Researcher: The target is a bacterial ABM domain-containing protein.

Target sequence: MKWLEVIKLRSAGKDSPLLEELLLSIDKFNQRGLVEMKTFHHSALESDWSIHLHWESERPQQNGSSFGLRLAQAFKEFGLVDHSIWIEEEK

Starting antibody Fv: VH: EVQLVQSGAEVKKPGESLNISCKASGYDFDHEIIAWVRQLPGKGLEWMGIILIHSSHTRYSPSFQGQVTISADKSISTAYLQWRSLKASDSAVYYCARTHILPPERLLWGRGTLVTVSS VL: QSVLTQPPSVSGAPGQRVTISCAGSSSNSISDALVYWYQQLPGTAPKLLIYGNSDRPSGVPDRFSGSKSGTSASLAITGLQAEDEADYYCQSPGGSLDTYYVFGTGTKVTVL

Predicted complex (target, then binder):
Amino acid sequence: MKWLEVIKLRSAGKDSPLLEELLLSIDKFNQRGLVEMKTFHHSALESDWSIHLHWESERPQQNGSSFGLRLAQAFKEFGLVDHSIWIEEEK
Amino acid sequence: EVQLVQSGAEVKKPGESLNISCKASGYDFDHEIIAWVRQLPGKGLEWMGIILIHSSHTRYSPSFQGQVTISADKSISTAYLQWRSLKASDSAVYYCARTHILPPERLLWGRGTLVTVSS
Amino acid sequence: QSVLTQPPSVSGAPGQRVTISCAGSSSNSISDALVYWYQQLPGTAPKLLIYGNSDRPSGVPDRFSGSKSGTSASLAITGLQAEDEADYYCQSPGGSLDTYYVFGTGTKVTVL
Repeated sequence: MKWLEVIKLRSAGKDSPLLEELLLSIDKFNQRGLVEMKTFHHSALESDWSIHLHWESERPQQNGSSFGLRLAQAFKEFGLVDHSIWIEEEK
Repeated sequence: EVQLVQSGAEVKKPGESLNISCKASGYDFDHEIIAWVRQLPGKGLEWMGIILIHSSHTRYSPSFQGQVTISADKSISTAYLQWRSLKASDSAVYYCARTHILPPERLLWGRGTLVTVSS
Repeated sequence: QSVLTQPPSVSGAPGQRVTISCAGSSSNSISDALVYWYQQLPGTAPKLLIYGNSDRPSGVPDRFSGSKSGTSASLAITGLQAEDEADYYCQSPGGSLDTYYVFGTGTKVTVL
């Protein structure tokens, strides 16, 4: 099935080389069932980021994929994190 | 084939300097973190610090800040752990590990470097 | 300062089940964090057994299982075998980057 995992970050710090490294490198990790990953920055708020994970797999029993849960945990070191799962609506 | 090759065992005296190395074999350094871990004889694993290869930014465990220097040379895919002045209490096995702030992505351990510091 | 506490040792006969606990402190609570487990055979580098509380890397037998409940995590070994005699460490990225890669105190598993 197809589903979307969204992780949003509002960064608390100005100078965070670890956050920059994470944002530059996460699209390099292959994950089973992950079809596409897109990183967005907010159009107006420089501290805000949104990561979209497009999955083709079974929906996780937890509140996210194993990869998404680990990514959300890593982001918590840098600020406020919102983590959500979205199911595609059929027409 | 893909591995981290650490420099050989060292026998040193107190007060001497030392630089031990951790070299990528079968791949080149990229967007990754190299961590250093100490294991004192008969004791557990202690995280010492990390280096972000791309930016050369370092972060040290509070217990090790000021005690050692971590660096890397990307042109030869090698990370280093350095002492200005060794102490007998620095006798240990030192591991390097390729890791990421997002574990266990790209996780790879070196085989360790035994450092012996004695009078 | 931040320490993940493990029992120093556990033991069991071949075929039995043993469990290893990993408890955080007030300064390094694991209730909202993910826990990782490593095996270290004598004279070797650590090997990842469990990541993300309960996930197994490819090649790790399913007789190794991880779980987390509240402020404590547990590694279980069922069907205990002689080759399981090793040191085991938990790890949990803490609530700050200073504790991000901290290891637990370690547990020696002895096979009787």

Modeller: All structures and effects on binding discussed here come from computed models of the complex, not from measurements.

Researcher: Numbering sequentially along each chain, with H: for heavy, L: for light and no prefix for the target, what do H:H31Y and H:H57F do?

Modeller: They are expected to help, and both are carried forward. In CDR-H1, H:Y31 keeps the histidine's packing against E21, L24 and S25 but loses its hydrogen bond to E21. In CDR-H2, H:F57 reaches L18 as well as P17, a nonpolar patch that plausibly suits phenylalanine. L:G95 also gains a backbone hydrogen bond to E77. Neither mutation can be credited alone.

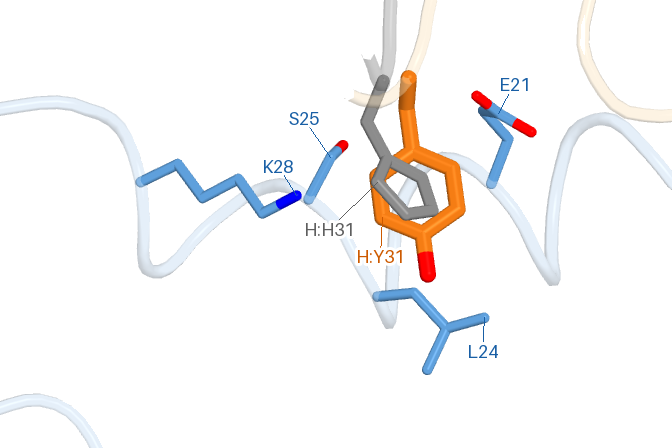
H:H31Y beside E21, L24, S25 and K28, with the old side chain gray, the new one orange and target residues blue. Here and below, any dashes link polar atoms that lie close in one sampled model; the text follows the consensus of the predictions, so the two can differ.

Researcher: What about H:H100P, H:I101L and H:P104L in CDR-H3?

Modeller: These are expected to hurt badly. H:H100 lies against L22 and F29 and hydrogen-bonds to S25, H:I101 touches L22 and F78, and H:P104 rests on R70. The variant cannot be placed reliably on the target. Adding one proline and removing another may reshape this central loop.

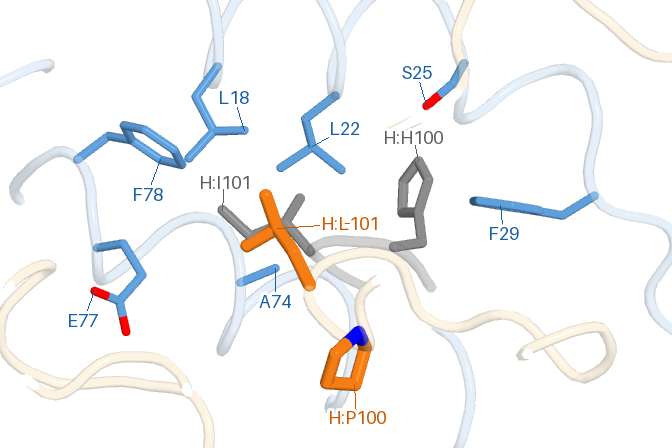
H:I101L and H:H100P with L18, L22, S25, F29 and F78.

Researcher: And L:L97R with L:D98P in CDR-L3?

Modeller: That pair is expected to hurt considerably. L:L97 contacts L18 and makes a backbone hydrogen bond to E77, whereas arginine only grazes E77. L:P98 gains packing on A74 and E77, and H:R59 gains a salt bridge to E77, but L:G95 and L:S96 lose their backbone bonds to it. Those losses may outweigh the gains.

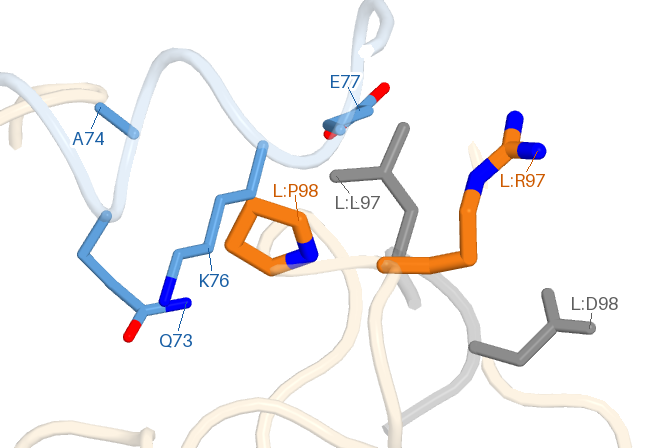
L:L97R and L:D98P near A74 and E77, with the old binder laid onto the new pose.

Researcher: How do H:D30T and L:G95D fare?

Modeller: They are expected to hurt greatly, and leave the binding arrangement uncertain. H:D30 has no stable target contact in the best design so far, while L:G95 bonds to E77 through its backbone. An aspartate beside that glutamate could be repelled, or could strain a turn that needs glycine.

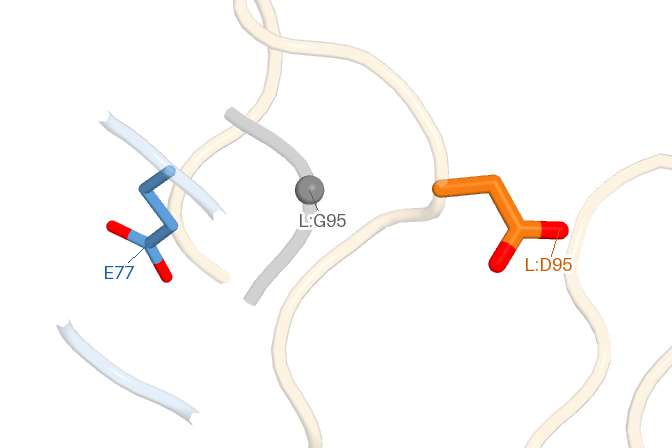
L:G95D with target residue E77.

Researcher: Suppose the mutations are H:D30G and H:I101V.

Modeller: The expectation is that they hurt severely. Valine shortens the side chain that meets L22 and F78, and glycine may loosen CDR-H1. No trustworthy complex emerges, so both explanations remain guesses.

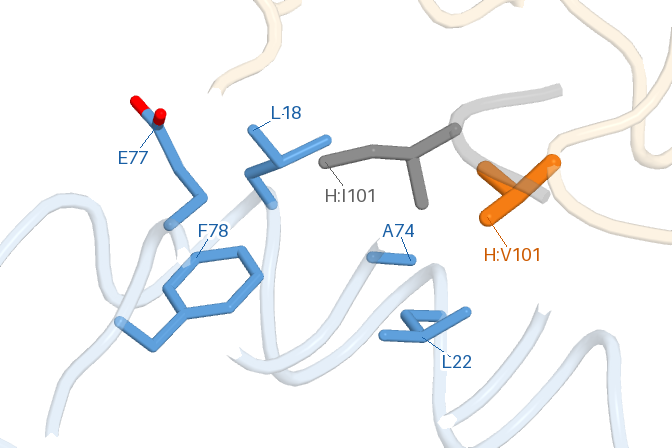
H:I101V among L18, L22, A74, E77 and F78.

Researcher: What happens with L:Y36F and L:P93Y?

Modeller: This round is expected to hurt. Removing the hydroxyl of L:Y36 ends its faint contact with R70. L:Y93 lies against Q73 and A74 and makes a backbone hydrogen bond to Q73, where proline hardly reaches the target. However, H:H100 loses L22, L:L34 loses L69 and L:G95 loses E77, suggesting that local gains cost contacts elsewhere.

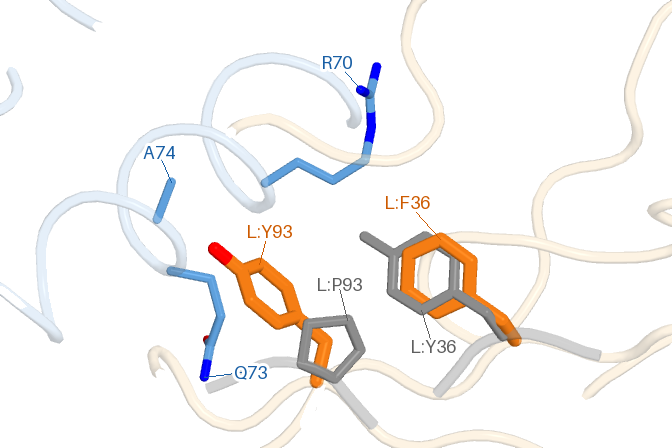
L:P93Y and L:Y36F with R70, Q73 and A74.

Researcher: What of H:F57Y together with L:Y36K?

Modeller: They are expected to hurt a great deal, with no dependable placement of the antibody. Tyrosine adds a polar hydroxyl to the ring covering P17 and L18, while lysine brings a positive charge near R70. Either could be a chemical mismatch.

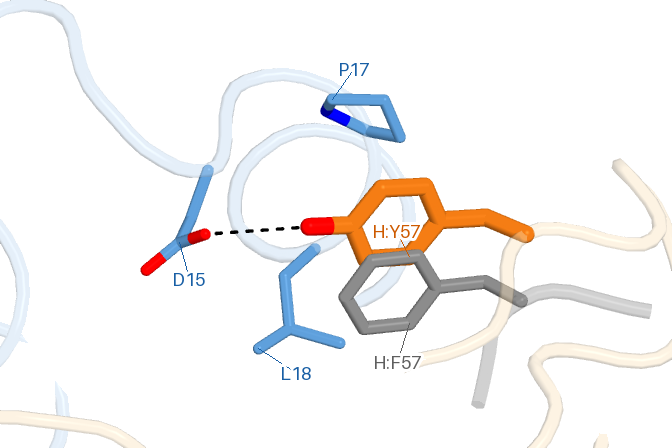
H:F57Y beside D15, P17 and L18.

Researcher: How about H:E32P, H:F57L and H:R106K?

Modeller: This trio is expected to hurt heavily. Beforehand, H:E32 brushes E21, H:F57 covers P17 and L18, and H:R106 leans on F29. The new contacts are too uncertain to read. Proline may distort CDR-H1, and leucine and lysine both give up flat packing surfaces.

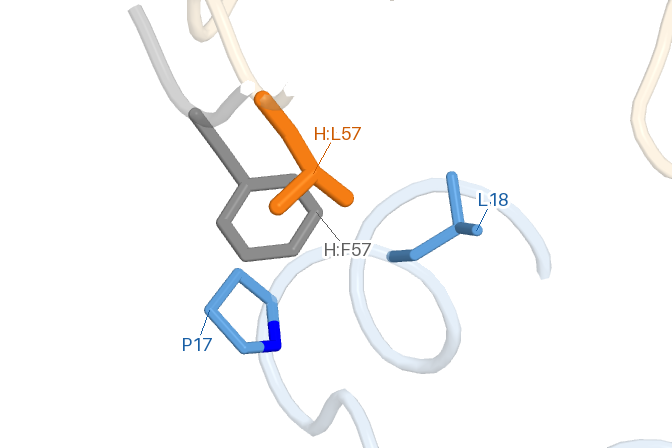
H:F57L with P17 and L18.

Researcher: And H:I50L, L:D32N and L:Y51F?

Modeller: They are expected to hurt sharply. H:I50 touches L18, L:D32 skims Q73 and K76, and the framework residue L:Y51 lies against R70. The mutations alter branching, remove a charge and remove a hydroxyl, respectively. Without a credible complex, contacts cannot explain why such conservative changes cost so much.

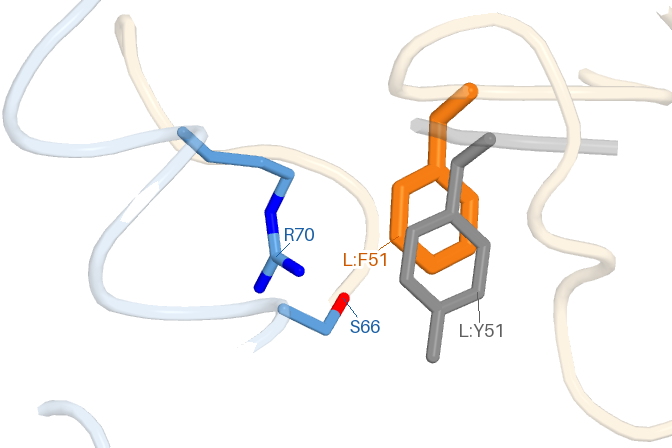
L:Y51F near S66 and R70.

Researcher: What do H:Y31E and H:E105M do?

Modeller: Together they are expected to hurt badly, and the model settles on no clear binding mode. Glutamate replaces a ring lying along E21, L24 and S25, possibly repelling E21. Methionine cannot reproduce the salt bridge from H:E105 to R70 and is a poor substitute in its hydrogen bond to Q31.

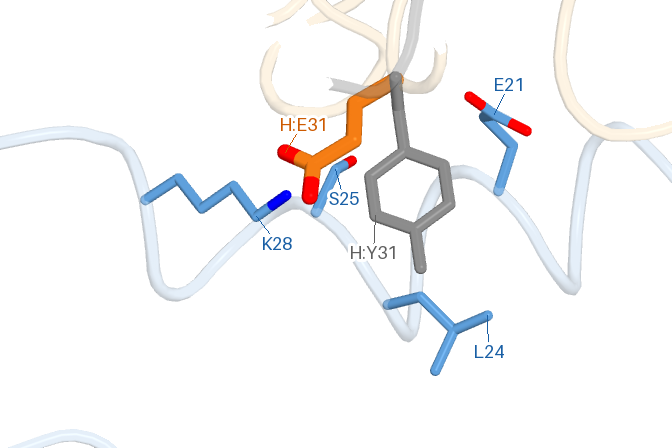
H:Y31E with E21, L24, S25 and K28, the variant laid onto the earlier design's pose.

Researcher: Take L:Y36Q with L:D55N.

Modeller: These are expected to hurt severely. L:Y36 sits at the edge of R70, and L:D55 in CDR-L2 hydrogen-bonds to S66. Losing an aromatic ring and a negative charge may make this surface less suited to the R70 region, though the variant's position is too doubtful to confirm it.

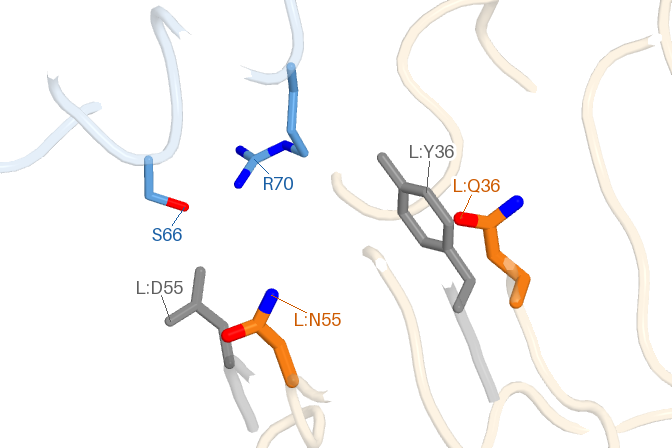
L:D55N and L:Y36Q with S66 and R70.

Researcher: What about H:P103D with L:A33N?

Modeller: This pair is expected to help, and it gives the best design so far. H:D103 trades the proline's backbone hydrogen bond to R70 for packing against F29. In CDR-L1, alanine scarcely reaches Q73, whereas L:N33 packs against it and forms a hydrogen bond, as two amides readily can. H:R59 gains a salt bridge to E77, H:I101 moves from L22 and F78 to Q73 and A74, and H:H100 leaves L22. The benefit could come from either mutation or from this wider rearrangement.

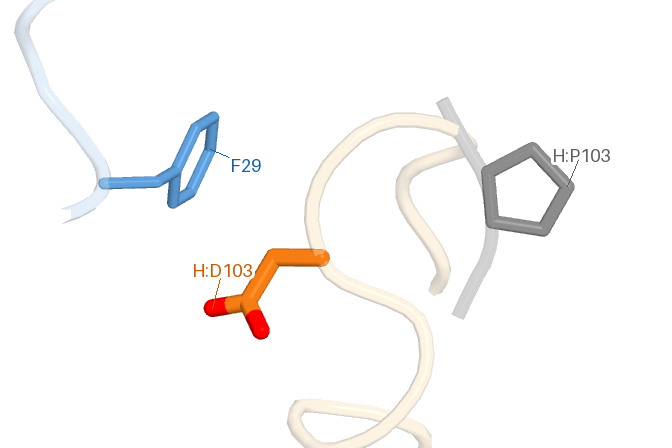
H:P103D beside F29, with the old binder laid onto the new pose.

Researcher: How do L:S54Y, L:D55S and L:T99R compare with that design?

Modeller: They are expected to hurt. L:Y54 and L:R99 turn glancing contacts into packing against Q62 and E77, respectively, and L:S55 keeps the hydrogen bond to S66. The contacts do not explain the decline.

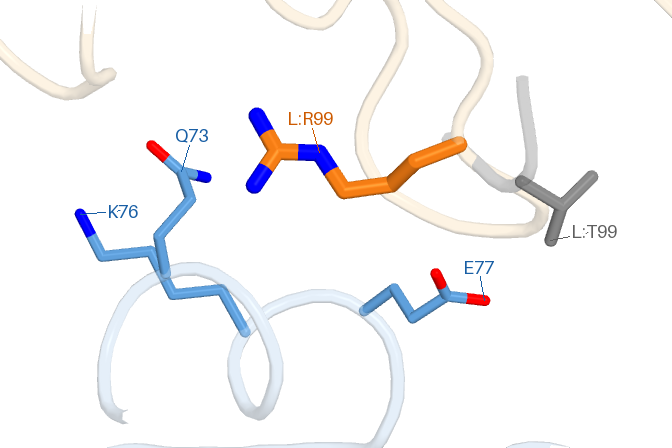
L:T99R with Q73, K76 and E77.

Researcher: And H:I101R, H:D103N and L:D32A?

Modeller: The combination is expected to help, so all three join the best design so far. H:I101 touches Q73 and A74 and has a backbone hydrogen bond to R70. H:R101 instead lies along L18 and L22 and hydrogen-bonds to the backbone of L18. Arginine may fit because it offers both a long nonpolar stem and a hydrogen-bonding tip.

H:N103 stays against F29 and L:A32 keeps a backbone bond to K76, so two negative charges go while their contacts remain. H:H100 loses its bond to S25, and H:L102 its packing on R70. No single mutation is isolated as the cause.

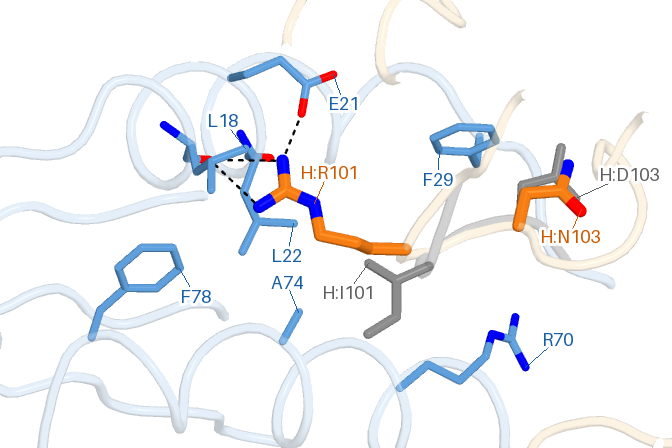
H:I101R and H:D103N with L18, L22, F29, R70 and A74.

Researcher: What do H:D30T and L:P93Y do on this background?

Modeller: They are expected to make little difference, and are not kept. H:T30 drops marginal contacts with E21 and K28, L:Y93 meets Q73 more fully than proline, and H:R101 picks up A74. Their earlier setbacks may therefore reflect their partner mutations or the different background.

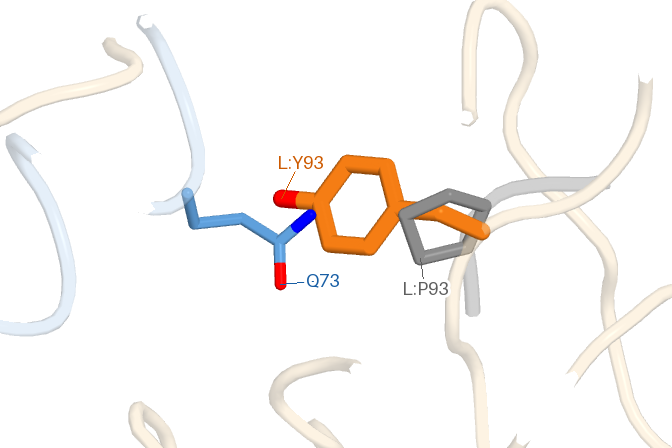
L:P93Y beside Q73.

Researcher: Consider H:S55T, H:F57W and H:L102F.

Modeller: This set is expected to hurt. H:T55 still only brushes P17, and H:W57 still covers P17 and L18. H:F102 retains the leucine's contacts with L22, I26, F67 and L71 and adds packing on F29, R70 and A74. Meanwhile, H:R101 exchanges its bond to the L18 backbone for a salt bridge with E77. The extra bulk may push that arginine out of a better position.

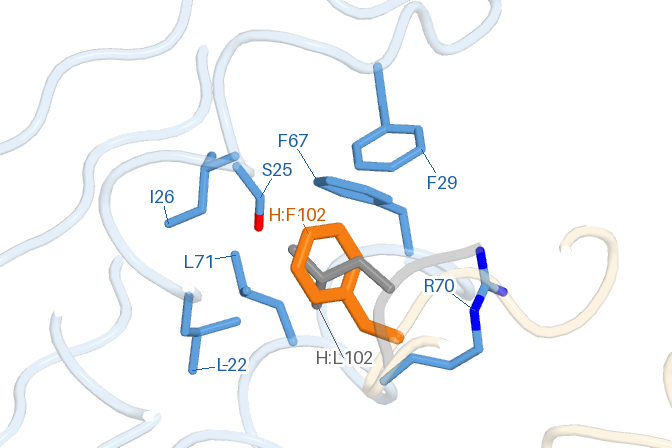
H:L102F among L22, I26, F29, F67, R70 and L71.

Researcher: What comes of H:L52Y, H:H100N and H:R101I?

Modeller: They are expected to hurt. H:L52 lies on P17 and E21, whereas tyrosine shifts to L18 and hydrogen-bonds to E77. H:N100 keeps little of the histidine's contact with F29, and H:I101 touches A74 in place of L18 and L22. H:F57 also loses P17. Thinner coverage of the P17 to F29 stretch may outweigh the new bonds, including one from L:N33 to K76.

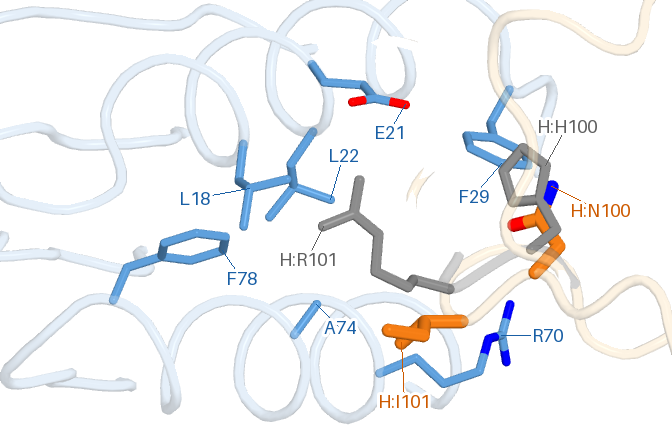
H:R101I and H:H100N with L18, L22, F29 and A74.

Researcher: And H:Y31W with L:D55G?

Modeller: The pair is expected to hurt. H:Y31 has no lasting contact in the best design so far, and tryptophan reaches E21 and L24. Glycine, however, gives up the hydrogen bond from L:D55 to S66 and may loosen CDR-L2, which could cost more than the ring adds.

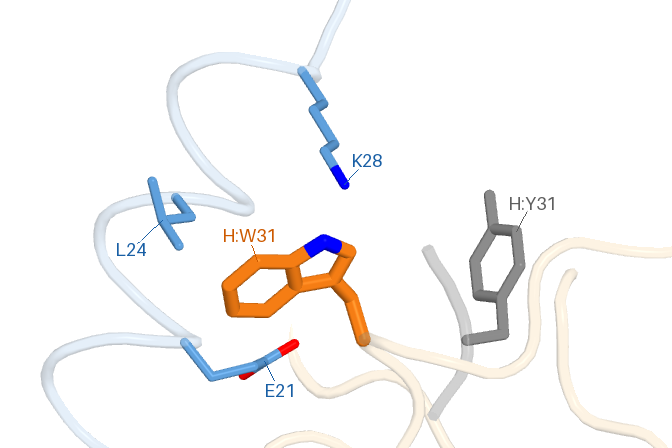
H:Y31W near E21, L24 and K28, with the old binder laid onto the new pose.

Researcher: Which design is best overall?

Modeller: The one carrying H:H31Y, H:H57F, H:I101R, H:P103N, L:D32A and L:A33N. Relative to the start, these are together expected to help greatly, and the interface is predicted with confidence.

Final sequence: VH: EVQLVQSGAEVKKPGESLNISCKASGYDFDYEIIAWVRQLPGKGLEWMGIILIHSSFTRYSPSFQGQVTISADKSISTAYLQWRSLKASDSAVYYCARTHRLNPERLLWGRGTLVTVSS VL: QSVLTQPPSVSGAPGQRVTISCAGSSSNSISANLVYWYQQLPGTAPKLLIYGNSDRPSGVPDRFSGSKSGTSASLAITGLQAEDEADYYCQSPGGSLDTYYVFGTGTKVTVL

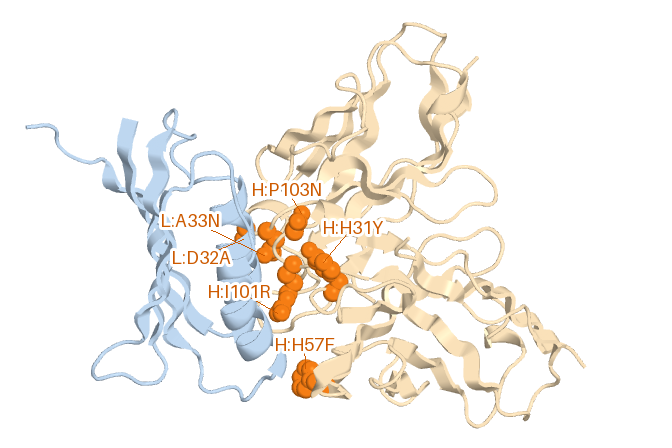
The whole final complex, with the target pale blue, the binder pale orange and side chains that differ from the start as orange spheres.

Researcher: What does this target want from a binder?

Modeller: The predictions favor nonpolar packing on its helices, bordered by hydrogen bonds. At the center, leucine at H:102 fits against L22, I26, F67 and L71, while arginine at H:101 spans L18 and L22 and bonds to the backbone. H:H100 and the neutral H:N103 meet F29. The patch around P17 and L18 takes aliphatic side chains at H:50 and H:52 and phenylalanine at H:57.

Along the other helix, they favor an amide at L:33 for Q73, aspartate at L:55 for S66 and a positive charge at H:59 for E77, with H:P104, L:L34 and L:Y51 packed around R70.

They disfavor combinations that move prolines within CDR-H3, enlarge H:L102, or replace H:F57, H:H100, L:Y36 or L:D55, although these mutations always come with others, so individual blame is uncertain. Extra contacts alone do not ensure better predicted binding, especially when a larger side chain arrives at the expense of an existing hydrogen bond.